A surface rich in aromatic and aliphatic side chains poses a particular chemical problem: it offers plenty of greasy area to bury, but few charges to guide a partner into place. Such is this site on a bacterial surface antigen (D15) domain-containing protein from Sphingobacteriaceae, where hydrophobic strands meet neighbouring helices and loops. All structures and binding changes described here are computational predictions, not laboratory observations.

Target sequence: MKKIIITLMLITSTLSAFSQKKLIKKLFSSDTTRHNSFLPVPLFGYSQEAGFEFGAVGIYSFYIDKADTIIRASQVYGVAYTSTKGVTQISARGDIWSKKNKWHHIYEARFSNTPFNFYGLGNQTLRADEDLITQKRYRFNTEIERQLTKSYYPGLGVEFESLNFKDREAGGIFDTESQAPLFDKDGGRFLLLKLTQLLDTRNSNTYTTKGFYTRLRYGYAPNLFGGNNFTGNLFTADARYFYTPTKKLTIGSQLFYETISSKNEIPFYLLRQLGNDQIMRGYYLGRYRDRNYLALQAELRLRLIDRLGLVAFGGTGSTYGKDANVTQNLKPNYGIGTRIFFDLDKSLALRLDYGWGEKPTGEKRISGLYISLGESF

Starting minibinder, 69 residues: QYFRFLFSYSKNSKEMARLWYEMAIVFIQLQELEKKKQDGDLSDEDEKKMKKLQIEFFILMLEFLFLYR

A model of the two together, with the target as the first chain:
Amino acid sequence: MKKIIITLMLITSTLSAFSQKKLIKKLFSSDTTRHNSFLPVPLFGYSQEAGFEFGAVGIYSFYIDKADTIIRASQVYGVAYTSTKGVTQISARGDIWSKKNKWHHIYEARFSNTPFNFYGLGNQTLRADEDLITQKRYRFNTEIERQLTKSYYPGLGVEFESLNFKDREAGGIFDTESQAPLFDKDGGRFLLLKLTQLLDTRNSNTYTTKGFYTRLRYGYAPNLFGGNNFTGNLFTADARYFYTPTKKLTIGSQLFYETISSKNEIPFYLLRQLGNDQIMRGYYLGRYRDRNYLALQAELRLRLIDRLGLVAFGGTGSTYGKDANVTQNLKPNYGIGTRIFFDLDKSLALRLDYGWGEKPTGEKRISGLYISLGESF
Amino acid sequence: QYFRFLFSYSKNSKEMARLWYEMAIVFIQLQELEKKKQDGDLSDEDEKKMKKLQIEFFILMLEFLFLYR
């Protein structure tokens, strides 16, 4: 923990003689020189799951073909951060554009330790049943996308994951002497073969004011590792629509759906989870988990002045499976937020959201604060 | 081919490094207090200190962002 923070401080100190402002402008401008560049960027945020987050990202940009006047900059970047609740992550990602932008190659590697509260399965879990456990996760992902039209990007991918669990509470559900029935408490590994369809007409990725976005992803996990390891299907749909009826007001909407299926029992750590800083804001991630997750939301975005925005959002969602259908336990979601724009050229903002959810019987109303960068969707 | 990193000195770089360092110090203290809370050892005085540090960390985040750009 302290070692990661000291390392981040040393990286910042060694680069203190360089202008971060000038580096950012150079890196993200239409620079006719097309030079390679390196940019260290601090990372911070807040969520109820992690507490305060603190770390850094290093971004290296380059061009595969410098003579190609239309090629997009390729990037390799690494991220390291920790949180006040003990989340630790080290990750790397490559975004490689081939000549004439014909192909987009994506490479990702992530190692993480994530302490979290587990509440059991389903849509009606109790806060009193919380049990702290730490997930250790390794993830590797590679994808290739083809830009077939201005707006359409089909792709293929392969993902590998390995998960295990540690720091079991004595007498808890994960304790080795526990009689509680929970499938696959020790973790497992799987490989996912992925097919992606992306249709994107949005006018901006950082602050969308008009357009439509749809991403469909299908994954198949073949039985490569035996035992209790996951084999089955995963499907995700994410559809978004944005409209700006007046100059200062944007309305965004989103439908998000996930399902996981198998002829075998599905490990708890692969069930779809409701609630994060982007969808069903206010719900603790993984409080509710089941084979299916559906969420709908709408957000009003008012740009009061160039540096300040206010938002209000509302929606509904549910996790569901064999014990309940999608409508039996729909969960409300509503909230407000502010946007503090620190980069007017790209409309990048510090986002503060406060969301509310249901009031479970015998519990306080579910709610949560989030501090992050960029819009929620 | 040999790649060249394009870097130049800015008047804000020393102040950004100072803010980054101050954020790290506050963050370490918050981690220690969060550990106390998890262990059941968080006193009333510790709770007040934690709230003060949380506010301080947020203020430092804001200061950094507006210098960053």

The binder lays two helices across the site. The first presents Trp20, Met23 and Phe27 around target Phe54, while the second presents Phe57, Phe58, Met61, Phe64 and Leu65. Each variant is made from, and compared with, the best design so far, called the parent.

The first variant is M23I/A24R/F27I. In the parent, all three positions touch target Phe54. Met23 also meets target Phe44, and Phe27 reaches target Ile5, Phe52, Glu53 and Thr82 through Thr84. Predicted affinity falls. Ile23 keeps both partners, but Arg24 only grazes Phe54, Ile27 retains Phe54 alone, and the binder shifts. A short, branched side chain probably cannot span the surface that the ring covers, although the other mutations may contribute.

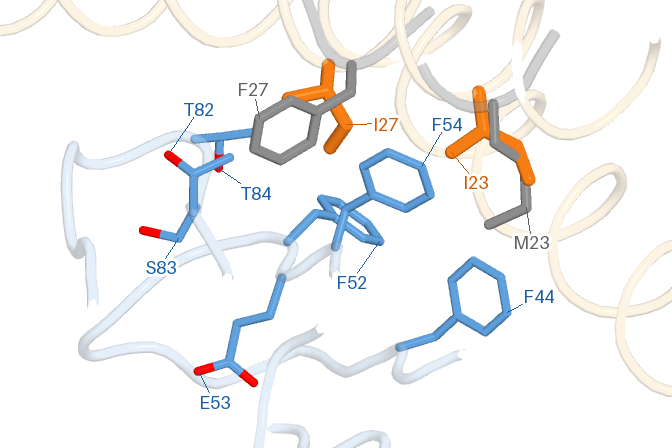
F27I and M23I, with old side chains in gray, new ones in orange, and target residues including Phe44, Phe52 and Phe54 in blue. The close-ups each come from a single predicted structure, whose polar contacts are dashed; the discussion ignores those that don't recur across predictions.

F27L/R69Q changes the same ring along with Arg69, which hydrogen-bonds to the backbone of target Phe342 and lies near the like-charged target Arg307. Relative to the parent, modelled binding deteriorates. Leu27 loses target Glu53, Thr82 and Ser83, while Gln69 removes the charge repulsion but drops the hydrogen bond. Reduced coverage at position 27 is again a plausible cause.

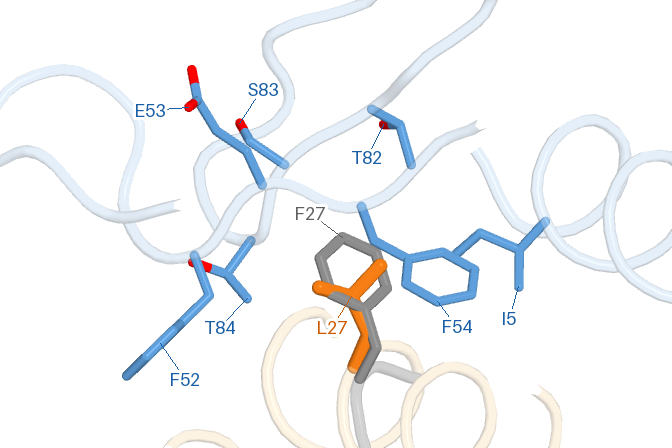
F27L beside target Ile5, Phe52 through Phe54, and Thr82 through Thr84.

M16L/F27Y/L65G alters Met16, which has no lasting contact, the widely engaged Phe27, and Leu65, which rests on target Phe44, Phe342 and Leu350. In the prediction, this looks like a far worse binder than the parent. It cannot be placed reliably, so there are no new contacts to interpret. A buried hydroxyl at 27 could be costly, as could a glycine that removes packing and loosens the second helix.

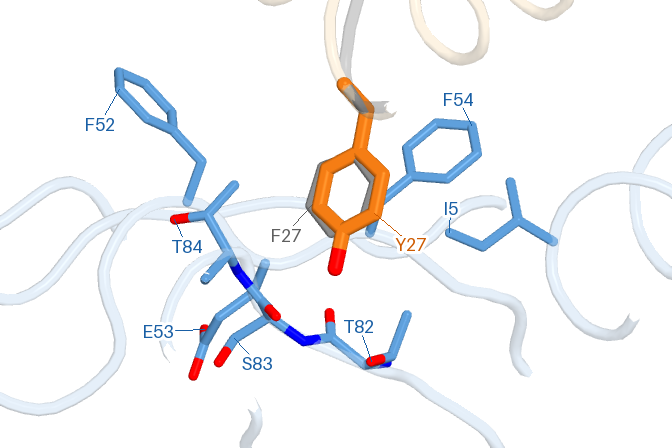
F27Y with target residues including Phe52, Phe54 and Thr84.

S8K/W20Y replaces Ser8, a loop residue without a steady partner, and Trp20, which lies against target Met9, Pro42, Phe54 and Gly55. The model predicts improved binding. In a shifted pose, Tyr20 touches target Thr12, Pro42 and Phe54 and hydrogen-bonds to the backbone of target Gly55. Lys8 finds no partner, so the likelier explanation is that tyrosine keeps aromatic packing while satisfying a polar backbone group. Both mutations pass into the new parent.

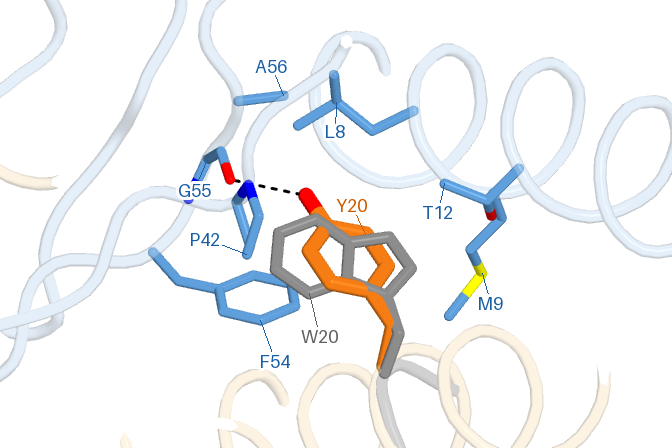
W20Y among target Met9, Thr12, Pro42, Phe54 and Gly55.

R4E/E32R reverses two charges. Arg4 has no regular contact, whereas Glu32 forms a salt bridge with target Lys2. The resulting binder is expected to grip about as firmly as the parent, which is retained. Neither new side chain engages the target. The bridge may be worth little, as is common for ion pairs exposed to water.

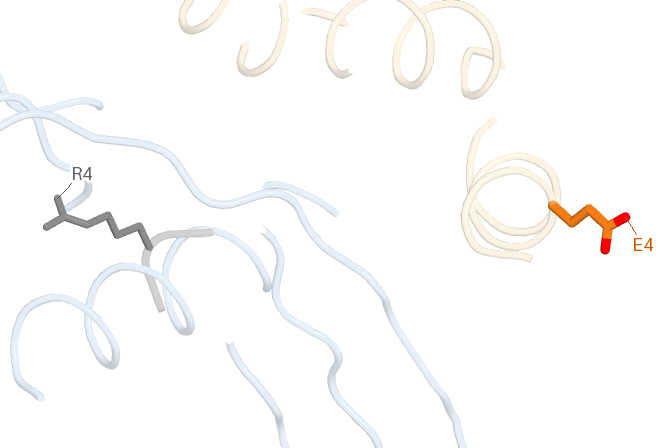
R4E, with the old binder laid onto the new pose and no target residue near enough to draw.

In I28H/E34L/F64Y, the outgoing Ile28 brushes target Lys2 and Ile5, Glu34 leans on target Thr84 and Lys85, and Phe64 covers target Pro42 and Phe44. The predicted loss of affinity is large. His28 has no stable contact, Leu34 loses Lys85, and Tyr64 loses Phe44. These losses may add up, and contacts gained elsewhere along the second helix apparently fail to compensate.

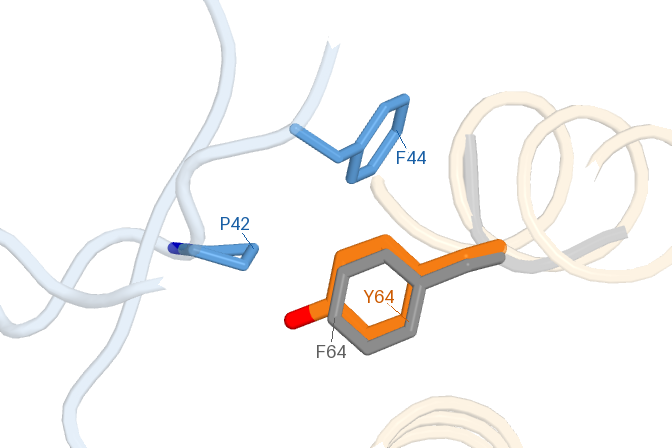
F64Y next to target Pro42 and Phe44.

F3Y/F57V/F64R changes three phenylalanines: the currently unengaged Phe3, Phe57 on target Phe52 and Phe54, and Phe64 on target Pro42 and Phe44. Computed binding deteriorates sharply, and no dependable arrangement of the complex emerges. Shrinking one interface ring and replacing another with a charge probably undermines the hydrophobic core, though their effects cannot be separated.

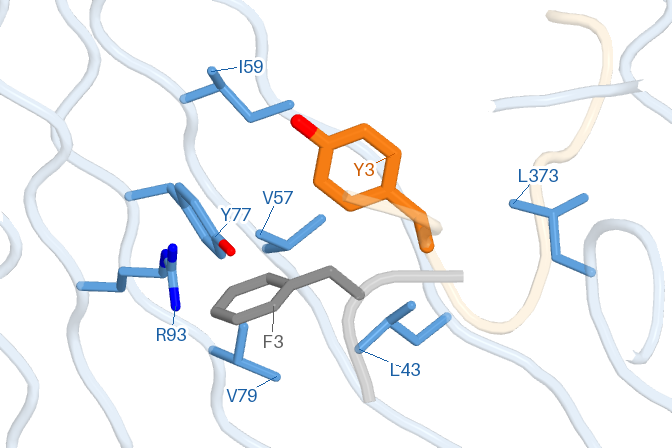
F3Y with target residues including Val57, Ile59, Tyr77 and Val79.

L6M/A24G/L65V involves Leu6, which has no settled contact, Ala24, which touches target Met9 and Phe54, and Leu65, now on target Phe342 and Leu350. This variant looks like a better binder in the model. Met6 reaches target Leu39, Val65 adds target Phe44, and binder Met61 picks up target Gly45, while Gly24 only skims its former partners. Smaller side chains may let the helices settle more snugly, or the new loop contact may help. All three mutations are carried forward.

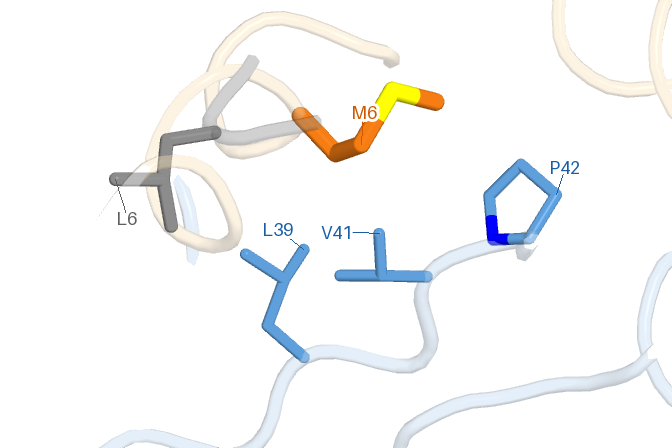
L6M near target Leu39, Val41 and Pro42, with the old binder laid onto the new pose.

Q1S/Y2A trims the binder's tip, where Gln1 is free and Tyr2 grazes target Leu373. The model reports essentially unaltered binding, so the parent stays. Ala2 settles against Leu373 and Ser1 brushes target Gln278, but Val65 loses target Phe44. These small changes may cancel or simply matter little.

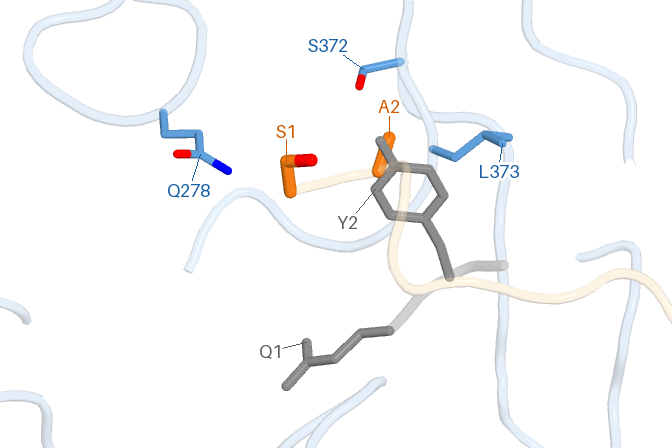
Y2A and Q1S near target Gln278, Ser372 and Leu373, with the old binder overlaid on the new pose.

Y2A/Y9G removes the same lightly engaged Tyr2 together with Tyr9, which contacts target Ile24. The predicted grip is about as firm as the parent's. Neither replacement holds a contact, suggesting that both loop rings are dispensable.

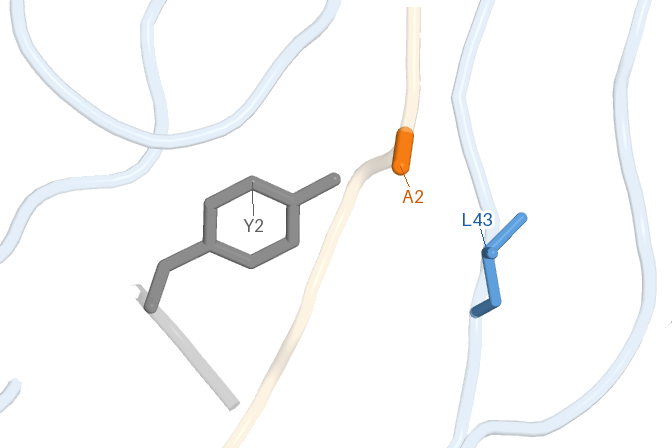
Y2A and target Leu43, with the old binder superimposed on the new pose.

S10Y/Q31M/R69Q changes the unengaged Ser10, Arg69 beside target Arg307, and Gln31, which hydrogen-bonds to target Thr82 and the backbone of target Ser83. Predicted affinity drops. Met31 touches target Thr84 but makes neither bond, Tyr10 finds no partner, and binder Phe5, Met6 and Tyr20 lose contacts as the pose moves. Gln69 gains hydrogen bonds to Arg307 and the target's Phe342 backbone. Losing the polar anchor at 31 is a reasonable suspect, although R69Q has now appeared in two setbacks and cannot be cleared.

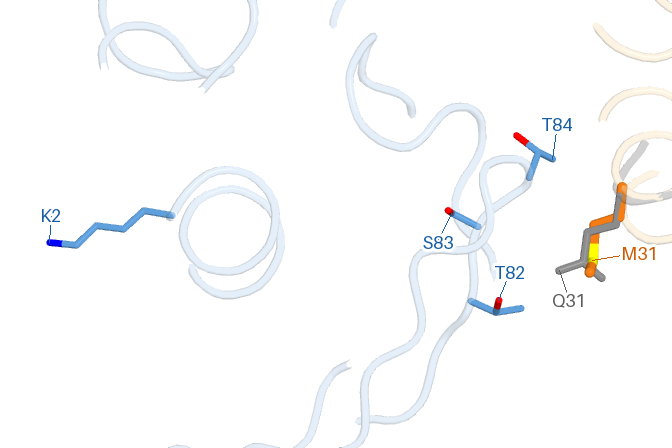
Q31M beside target Lys2, Thr82, Ser83 and Thr84.

In F7I/L30F/E34I, the original Phe7 lightly touches target Leu39, Leu30 skims target Phe52 and Thr84, and Glu34 rests on target Thr84 and Lys85. Modelled binding deteriorates greatly, leaving no trustworthy pose to explain why. A ring at 30 might crowd the interface. Alternatively, position 34 may need a polar residue, since both variants with a hydrophobic one fare badly.

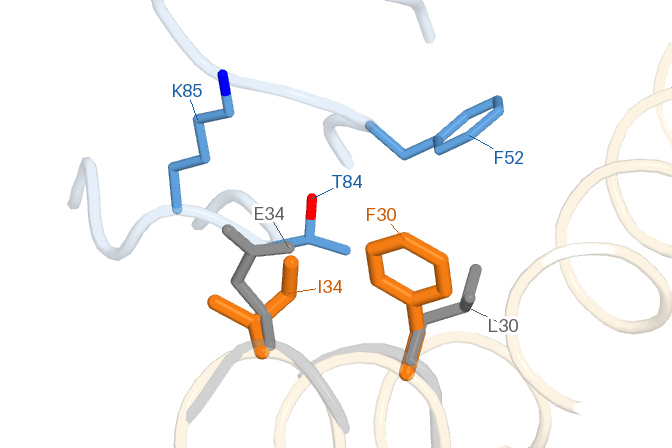
L30F and E34I near target Phe52, Thr84 and Lys85, with the variant laid onto the parent's pose.

Q1S/F3Y/S10Y replaces the unengaged Gln1 and Ser10, plus Phe3, which in this parent lies on target Val57 and Tyr77. The variant looks neither better nor worse in the prediction. Tyr3 gives up those contacts, while Tyr10 meets target Leu39 and hydrogen-bonds to the backbone of target Pro40. The loop seems to trade one foothold for another.

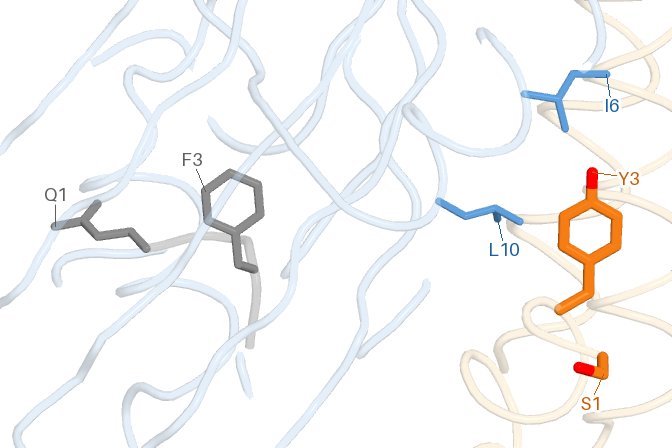
F3Y and Q1S with target Ile6 and Leu10, the old binder being laid onto the new pose.

Y2F/F5E/Q31R alters Tyr2 at the edge of target Leu373, Phe5 on target Val41, Phe342, Leu348 and Leu373, and the hydrogen-bonding Gln31. Computed binding is about the same. Phe2 and Glu5 both move to target Pro40, while Arg31 preserves the bonds to target Thr82 and Ser83. Set beside the methionine result, this suggests that hydrogen bonding at 31 matters more than glutamine itself.

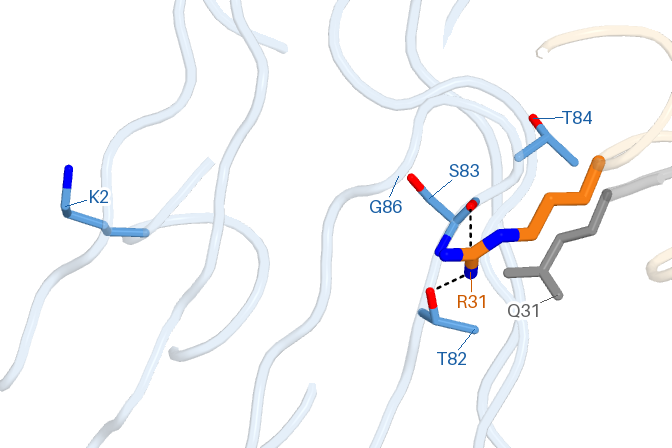
Q31R with target Lys2, Thr82, Ser83, Thr84 and Gly86.

Y2L/Y21E exchanges two tyrosines that make only glancing contact, with target Leu373 and Ser13 respectively. The binder is expected to hold on about as firmly as the parent. Leu2 nestles against target Val41, Phe342 and Leu373, and Glu21 hydrogen-bonds to Ser13, while Met6 leaves target Leu39. Extra peripheral contacts evidently need not improve the prediction.

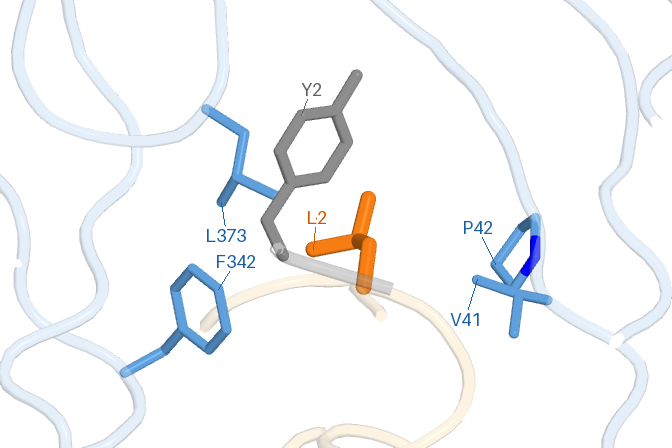
Y2L near target Val41, Pro42, Phe342 and Leu373, with the old binder overlaid on the new pose.

K8I/V65Y changes Lys8, which grazes target Phe28, and Val65, which sits on target Phe44, Phe342 and Leu350. Predicted affinity is on a par with the parent's. Tyr65 keeps those partners and adds target Leu373, but the pose shifts and binder Phe5, Met6 and Met61 lose contacts. The larger ring appears to fit at some cost to packing elsewhere.

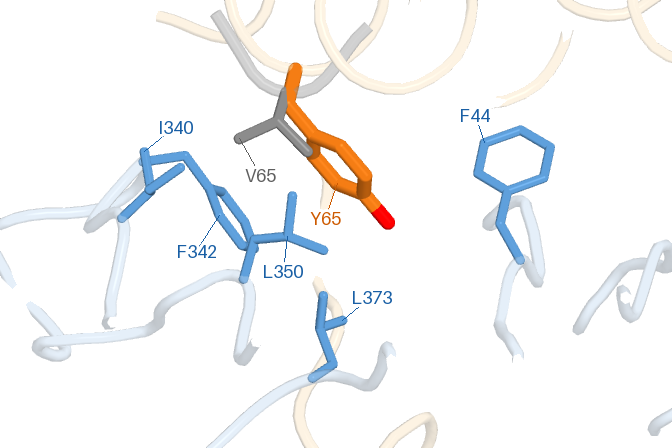
V65Y among target Phe44, Ile340, Phe342, Leu350 and Leu373.

The best design overall carries L6M/S8K/W20Y/A24G/L65V and is predicted to bind far better than the start, with a confidently modelled interface.

Final sequence: QYFRFMFKYSKNSKEMARLYYEMGIVFIQLQELEKKKQDGDLSDEDEKKMKKLQIEFFILMLEFVFLYR

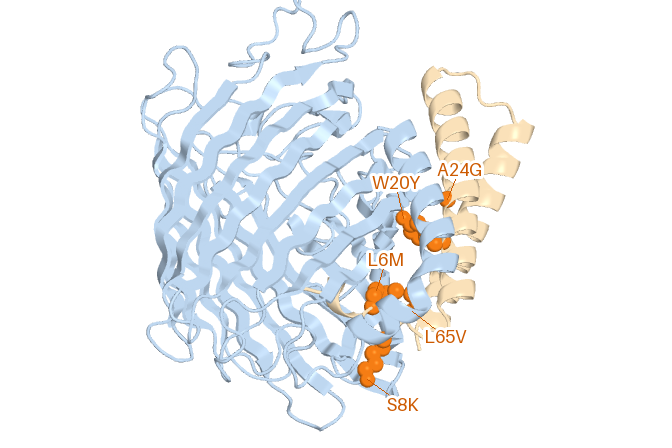
The final complex, with the target in pale blue, the binder in pale orange, and side chains that differ from the start as orange spheres.

The predictions favor a binder that covers target Pro42, Phe44, Phe52 and Phe54 with hydrophobic side chains, notably phenylalanines at 27, 57 and 64, supported by Met23 and Met61. Around that core, they favor a tyrosine at binder position 20 that reaches the backbone of target Gly55, and a hydrogen-bond donor such as glutamine or arginine at 31 for target Thr82 and Ser83. Binder position 24 seems best kept small and 34 left as glutamate, while 65 accepts leucine, valine or tyrosine against target Phe342 and Leu350. The binder's N-terminal loop tolerates many substitutions, and its Glu32 salt bridge appears optional.

The changes to avoid are replacing the core phenylalanines, removing hydrogen bonding at 31, making 34 hydrophobic, and stripping the side chain from 65. Because every variant combines mutations, each of these preferences remains an inference from the predicted pattern.